Researcher: The target is a bacterial DUF3127 domain-containing protein: MDLQLKGRVVQILEEQSGEGKNGPWRKRDFILEIPGKYPRKVCITQWGENIDAQAVQQNAEVTVSIDIQSREYKGNWYTDVKAWKVEQGSGNQQEQAPPPPSAEGFTIDKDFDDMDDDLPF

The starting minibinder is: SEAEERALIRFIRRFIAEGFKNASLREAKEFLRMLERLRRMLERMGLMSRRIRRLLVRAEYEVLLAIWYIEEQRRRREEERRRHQ

Co-folded model of the target and the binder:
């Protein structure tokens, strides 16, 4: 099944790898803002040869072909959104928003910045 | 105190960032064991909080993602070899 998301790249996180670029693994996350009345942000992961630095640039408007998979770990379900193709395209709004400030350069804590288990979200 | 918790969270985040950066498969598995030891130590010292627990579990999951990716790539290469023999 082909699933696609269209939006604007609002944040690119630092690439992580094992044993450098030629090691057994590489991954990079980026944050896609999906336009609408209530814009949503989705963290999208690229693995290995699917990392597309040319298409995924700050503020680029893109169409991302994705696979979605969830896994359970220690009583929690984690959903991973993986990109296998990114196409630069302009066919949607070009609203000029200031770029967000960059987060710290490491991606491990991307979901913990303001999470609290007591929150209804 | 809240200041002490914030300082501990900052330390843990740096520990994770430095320890897992550029890790091989063997180092990633060793890092999982170190995270487990850290978790048990914090529990014994009474320093574990809900936020710290979630941070450590998320870090473990992220390390496992890299391990699973490596194992999946190896499985695909082995399957490809069998199909072409």
């Amino acid at each position: 099944m082909d699933l696609q998301l269209k939006g604007r790249v609002v944040q690119i996180l630092e690439e992580q790898s094992g044993e450098g670029k030629n090691g057994p693994w590489r991954k990079r996350d980026f944050i896609l803002e999906i336009p609408g009345k209530y814009p949503r942000k989705v963290c999208i992961t690229q693995w290995g040869e699917n990392i597309d630095a040319q298409a995924v640039q700050q503020n680029a408007e893109v169409t991302v072909s994705i696979d979605i998979q969830s896994r359970e770990y220690k009583g929690n379900w984690y959903t991973d959104v993986k990109a296998w193709k990114v196409e630069q395209g302009s066919g949607n709004q070009q609203e000029q928003a200031p770029p967000p400030p960059s987060a710290e350069g490491f991606t491990i804590d991307k979901d913990f910045d303001d999470m609290d288990d007591d929150l209804p979200f | 105190s809240e200041a002490e918790e914030r300082a501990l969270i900052r330390f843990i985040r740096r520990f994770i960032a430095e320890g897992f950066k550029n890790a091989s498969l063997r180092e990633a598995k060793e890092f999982l064991r170190m995270l487990e030891r850290l978790r048990r130590m914090l529990e014994r010292m009474g320093l574990m909080s809900r936020r710290i627990r979630r941070l450590l579990v998320r870090a473990e999951y992220e390390v496992l993602l890299a391990i699973w990716y490596i194992e999946e790539q190896r499985r695909r290469r082995e399957e490809e070899r069998r199909r072409h023999q």

Modeller: All structures and binding outcomes here are computed predictions, with none measured.

Researcher: The first round combines the binder's loop mutations p.Asn22Arg and p.Ala23Gly with p.Arg58Phe in helix 3. What happens?

Modeller: The variant underperforms in silico, so the start remains the parent sequence. Position 22 loses its backbone hydrogen bond to target Glu19, while Gly23, like alanine, only grazes the target. Position 58 trades packing on target Tyr78 and a salt bridge to Asp111 for packing on Phe106 and Ile108. The pose shifts, and binder Glu60 loses its polar contacts. No single mutation can be blamed.

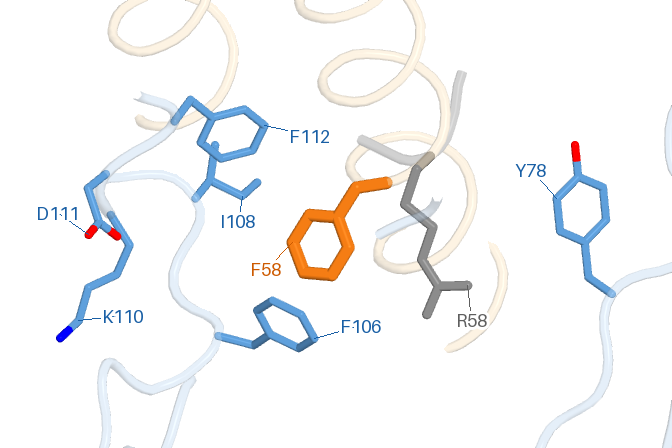
Position 58 in p.Arg58Phe, with the old side chain gray, the new one orange, and target residues including Tyr78, Phe106, Ile108 and Asp111 blue. The close-ups each come from a single predicted structure, whose polar contacts are dashed; the description keeps to bonds found in a majority of the models.

Researcher: What about p.Leu55Arg in helix 3?

Modeller: Predicted binding is about unchanged, and the parent sequence stays. Leucine rests against target Phe112, whereas arginine only brushes Asp111. A new hydrogen bond from binder Tyr61 to target Arg71 may offset the lost packing.

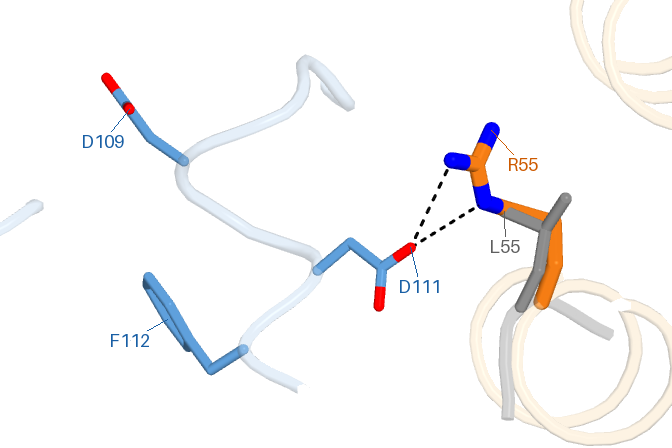
Mutation p.Leu55Arg, with target Asp109, Asp111 and Phe112.

Researcher: And p.Leu64Phe, further along that helix?

Modeller: It is expected to be a far weaker binder and is dropped. Leucine lies against target Tyr73, but the phenylalanine variant has no reliable placement. The larger, rigid ring may not fit there.

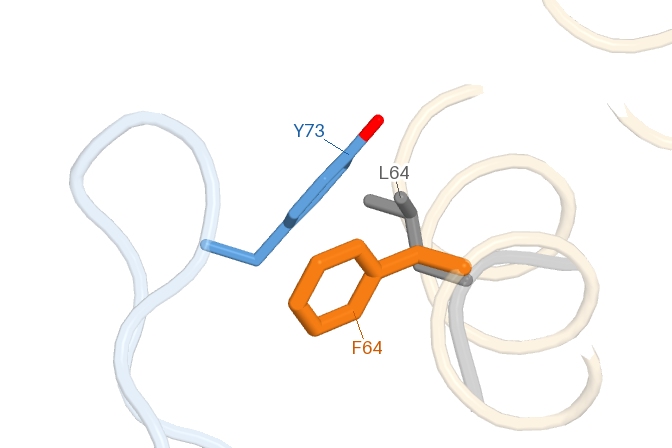
Mutation p.Leu64Phe, with target Tyr73.

Researcher: How does the neighbouring p.Leu65Arg fare?

Modeller: It performs about equally in silico, so leucine stays. In a shifted pose, arginine keeps leucine's packing on target Trp47 and Asp80, adding a salt bridge to Asp80 and a hydrogen bond to Thr45. Repulsion from nearby target Lys27 may cancel those gains.

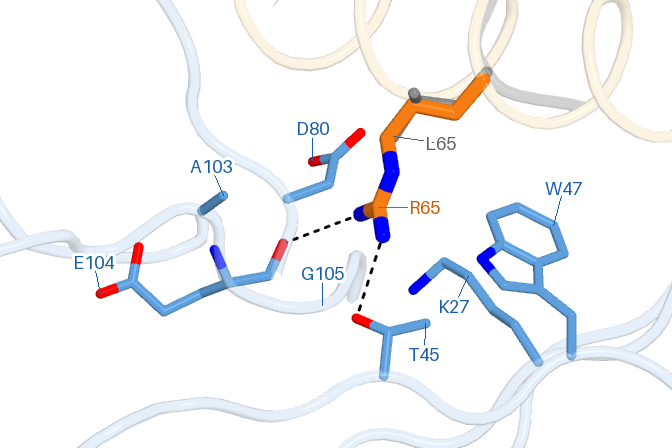
Mutation p.Leu65Arg, with target residues including Lys27, Thr45, Trp47 and Asp80.

Researcher: What comes of combining p.Phe20Met in helix 1, p.Ala23Lys in the loop and p.Arg39Glu in helix 2?

Modeller: Together they are predicted to improve binding, and this becomes the parent sequence. Glu39 replaces a like-charge pairing with a salt bridge to target Lys74. Lys23 makes a backbone hydrogen bond to target Trp25, which alanine hardly reached. Met20 touches that tryptophan more lightly than phenylalanine did, and the pose shifts. The charge reversal plausibly helps, but its contribution is not isolated.

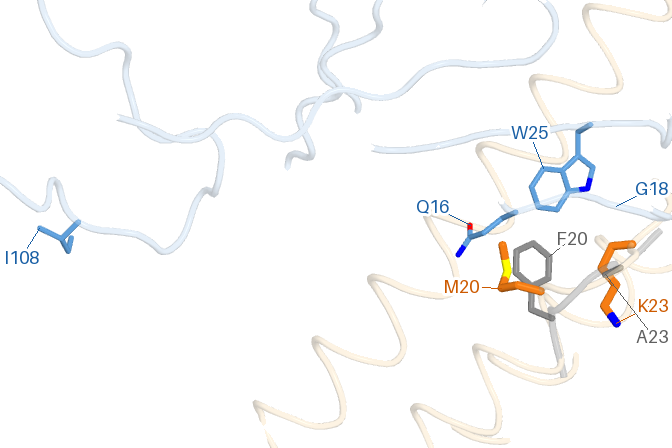
Mutations p.Ala23Lys and p.Phe20Met, with target Gln16, Gly18, Trp25 and Ile108.

Researcher: What does p.Tyr61Phe do in helix 3?

Modeller: It is predicted to impair binding severely, so tyrosine stays. Tyr61 nestles against target Tyr73, Tyr78 and Asp80, and hydrogen-bonds to that aspartate. Phenylalanine lacks only the hydroxyl, yet no dependable complex emerges, suggesting that this bond matters greatly.

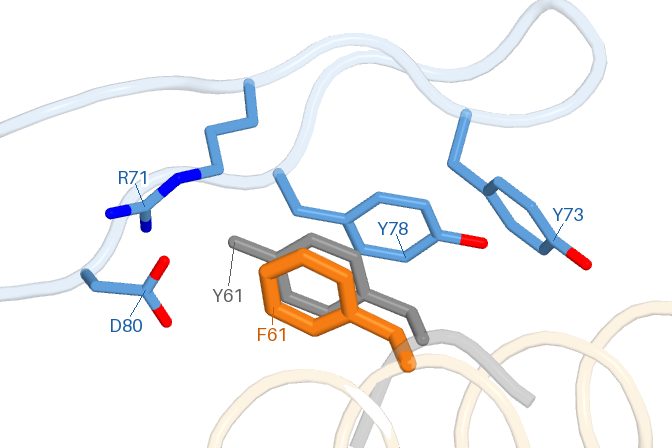
Variant p.Tyr61Phe laid onto the parent sequence's pose, with target Arg71, Tyr73, Tyr78 and Asp80.

Researcher: And p.Glu60Met, next door?

Modeller: By the model, it is far less likely to bind, and it is set aside. Glu60 packs against and hydrogen-bonds to target Tyr73, and forms a salt bridge with Lys74. Methionine offers packing without the carboxylate, which may be why its placement is uncertain.

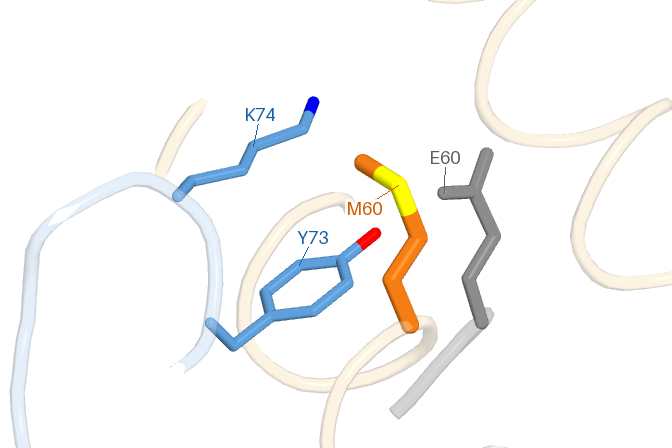
Mutation p.Glu60Met, with target Tyr73 and Lys74.

Researcher: Back at position 61, what about p.Tyr61Leu?

Modeller: This underperforms badly in silico, with no trustworthy pose, and is not kept. Leucine removes both the hydroxyl that bonds to target Asp80 and the ring that meets Tyr73 and Tyr78. As with phenylalanine, hydrophobicity alone seems insufficient.

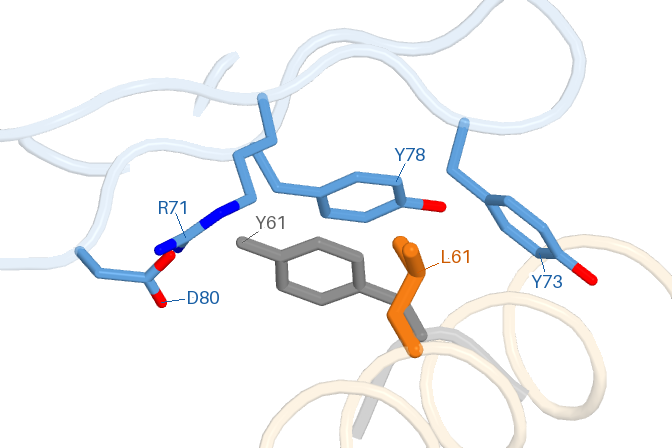
Variant p.Tyr61Leu laid onto the parent sequence's pose, with target Arg71, Tyr73, Tyr78 and Asp80.

Researcher: Suppose p.Tyr61Leu comes with p.Lys21Gln in the loop and p.Glu39Trp in helix 2?

Modeller: That combination is expected to be a much weaker binder and is discarded. Lys21 only skims target Ser17, but replacing Glu39 removes the charge that pairs with target Lys74. The new contacts cannot be assigned confidently. Since p.Tyr61Leu alone is so damaging, this round says little about the other two.

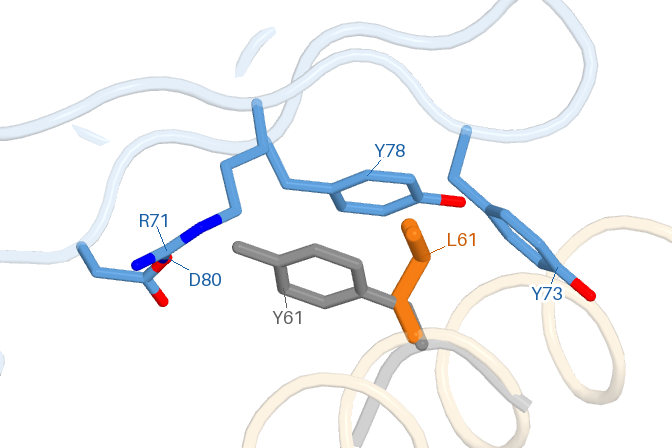
Mutation p.Tyr61Leu in the combined variant, laid onto the parent sequence's pose, with target Arg71, Tyr73, Tyr78 and Asp80.

Researcher: How does p.Glu60Asn compare with the parent sequence?

Modeller: It is predicted to diminish binding sharply, so glutamate stays. Asparagine can hydrogen-bond, but it is shorter and neutral, and gives no convincing pose. Together with methionine, it suggests that target Tyr73 and Lys74 need glutamate's charge, reach or both.

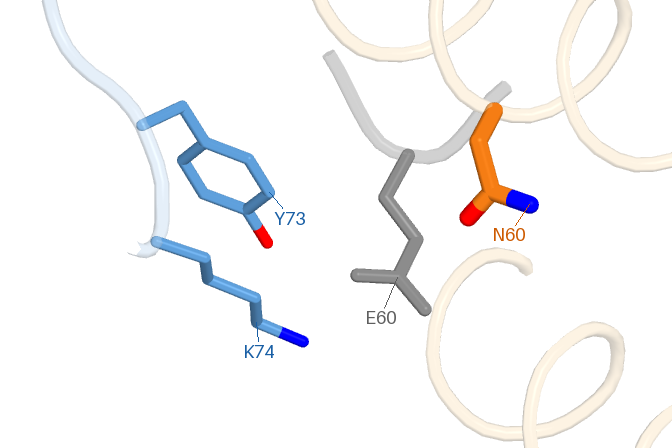
Mutation p.Glu60Asn, with target Tyr73 and Lys74.

Researcher: What about p.Ile70Trp, later in helix 3?

Modeller: The model makes it less likely to bind, and isoleucine is retained. Ile70 lightly touches target Trp25, while tryptophan leans on Pro24 in a shifted pose. Accommodating the bulky ring may cost more than that contact returns.

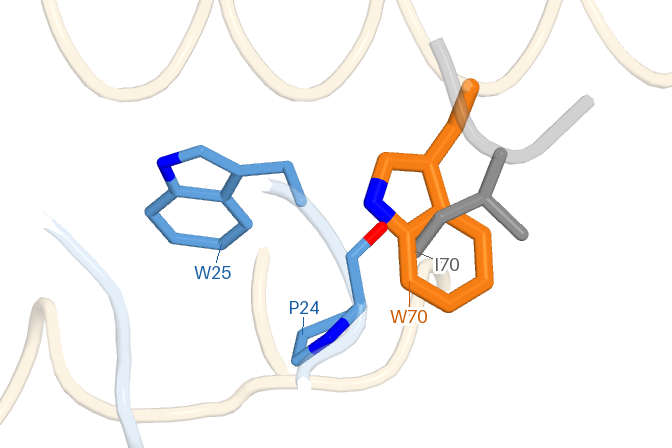
Mutation p.Ile70Trp, with target Pro24 and Trp25.

Researcher: And p.Ala59Gly in the same helix?

Modeller: It outperforms in silico and joins the parent sequence. Neither residue holds a persistent target contact, and glycine usually destabilizes helices, so local contacts do not explain this. The pose shifts and binder Met20 settles against target Trp25, so the benefit may be indirect.

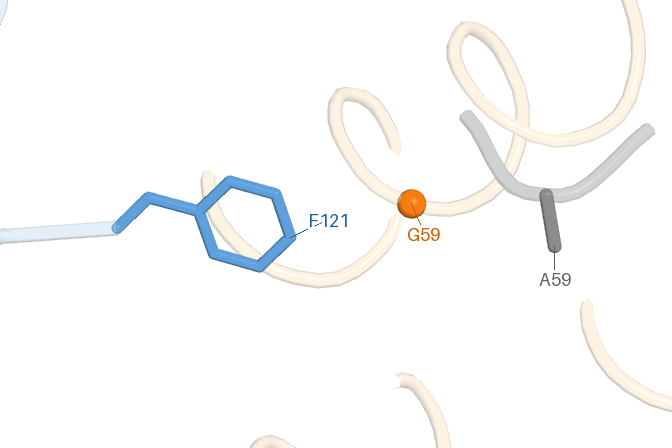
Mutation p.Ala59Gly, with target Phe121.

Researcher: What does p.Ala66Val do, also in helix 3?

Modeller: It is predicted to boost binding and is carried forward. Alanine packs against target Trp25 alone, whereas valine also reaches Trp47. Its two extra methyl groups probably fill hydrophobic space beside the rings.

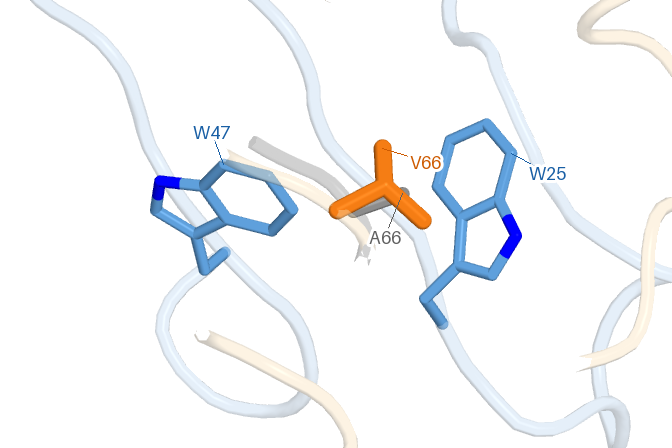
Mutation p.Ala66Val, with target Trp25 and Trp47.

Researcher: How about p.Arg51Thr, early in helix 3?

Modeller: Predicted binding is much the same, and the parent sequence stands. Arginine lies against target Phe112 and forms a salt bridge with Asp116, while threonine makes no lasting contact. Those interactions apparently contribute little.

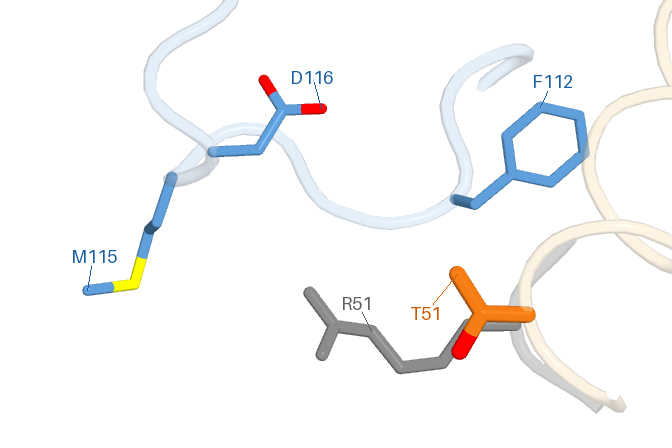
Mutation p.Arg51Thr, with target Phe112, Met115 and Asp116.

Researcher: And p.Arg51Ile?

Modeller: It is also about level in silico and is not adopted. Isoleucine gives up the same contacts. The pose shifts too, with binder Met20 and Ile70 losing their packing on target Trp25 and Pro24, respectively. The contacts do not explain why this costs so little.

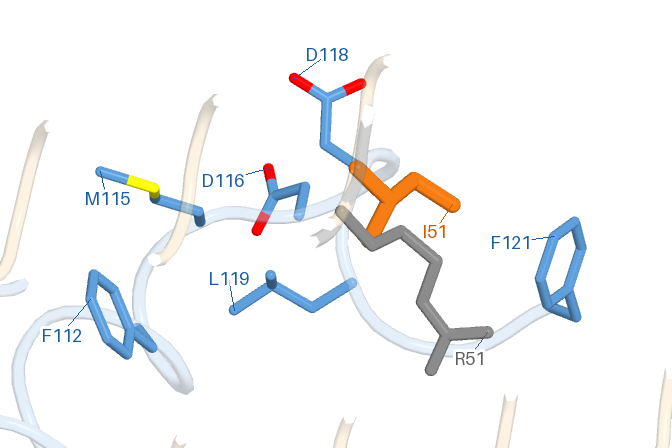
Mutation p.Arg51Ile, with target residues including Phe112, Met115 and Asp116.

Researcher: In the binder's loop, what follows from p.Lys23Pro?

Modeller: It is about as likely to bind, by the model, so lysine stays. Proline preserves the backbone hydrogen bond to target Trp25 and adds packing there, while binder Ser24 meets target Glu19. Perhaps in compensation, binder Met20 loses its packing on target Trp25, as does binder Val66 on target Trp47.

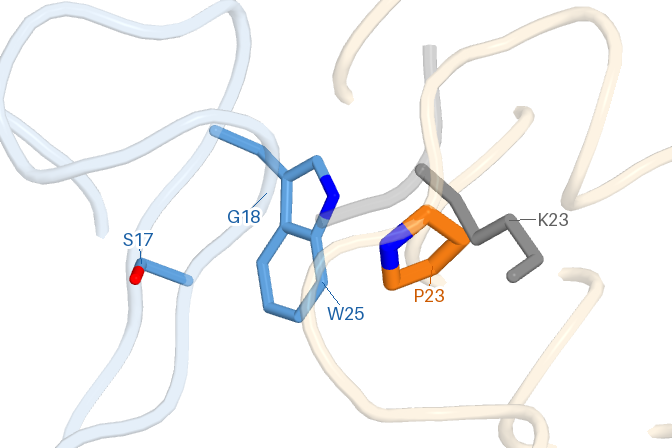
Mutation p.Lys23Pro, with target Ser17, Gly18 and Trp25.

Researcher: What about p.Val57Leu in helix 3?

Modeller: Expected binding hardly changes, and valine remains. Valine contacts target Tyr73 and Lys74, but leucine keeps only Lys74. Binder Glu36 gains a salt bridge to that lysine while binder Met20 loses its packing on target Trp25, possibly an even trade.

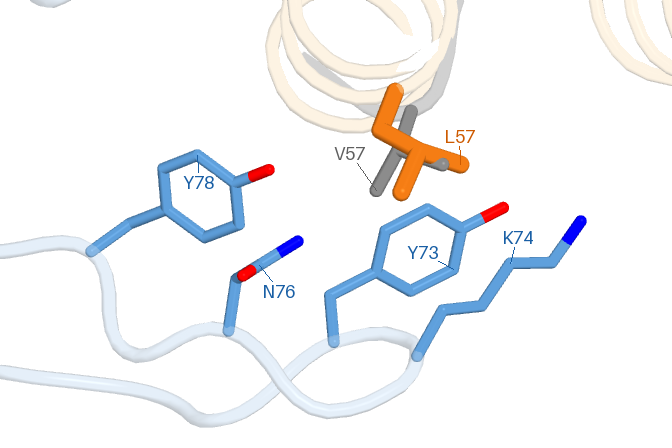
Mutation p.Val57Leu, with target Tyr73, Lys74, Asn76 and Tyr78.

Researcher: Which design ranks highest overall?

Modeller: The one carrying p.Phe20Met, p.Ala23Lys, p.Arg39Glu, p.Ala59Gly and p.Ala66Val. It has a confidently modelled interface and is expected to be a far stronger binder than the start: SEAEERALIRFIRRFIAEGMKNKSLREAKEFLRMLERLERMLERMGLMSRRIRRLLVRGEYEVLLVIWYIEEQRRRREEERRRHQ

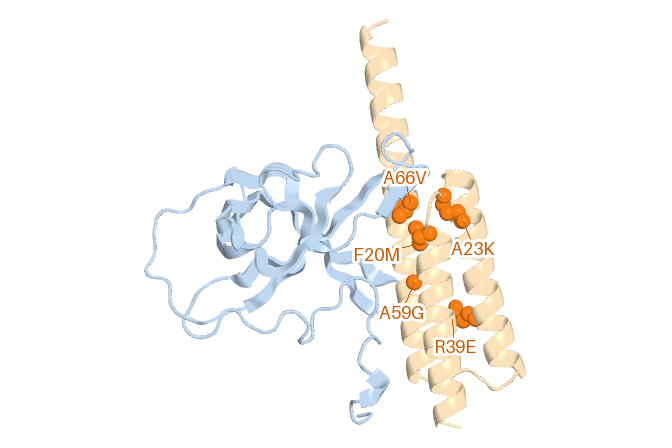
The whole final complex, with the target pale blue, the binder pale orange, and side chains that differ from the start as orange spheres.

Researcher: So what does this target want from a binder?

Modeller: The predictions favor an interface carried by helix 3, against the target's aromatic strand residues. They prefer glutamate at binder position 60 for target Tyr73 and Lys74, tyrosine at 61 with its hydroxyl on target Asp80, and leucine at 64 against target Tyr73. A small branched hydrophobe at 66 suits target Trp25 and Trp47, and glycine is preferred to alanine at 59, for unclear reasons.

As a group, methionine at binder position 20, a backbone hydrogen bond from 23 and an acid at 39 facing target Lys74 are also favored. Binder positions 51, 55, 57 and 65 tolerate the replacements tried, without gain. The predictions argue against neutral replacements for the binder's Glu60, removing its Tyr61 hydroxyl, or placing bulky aromatic rings at 64 or 70.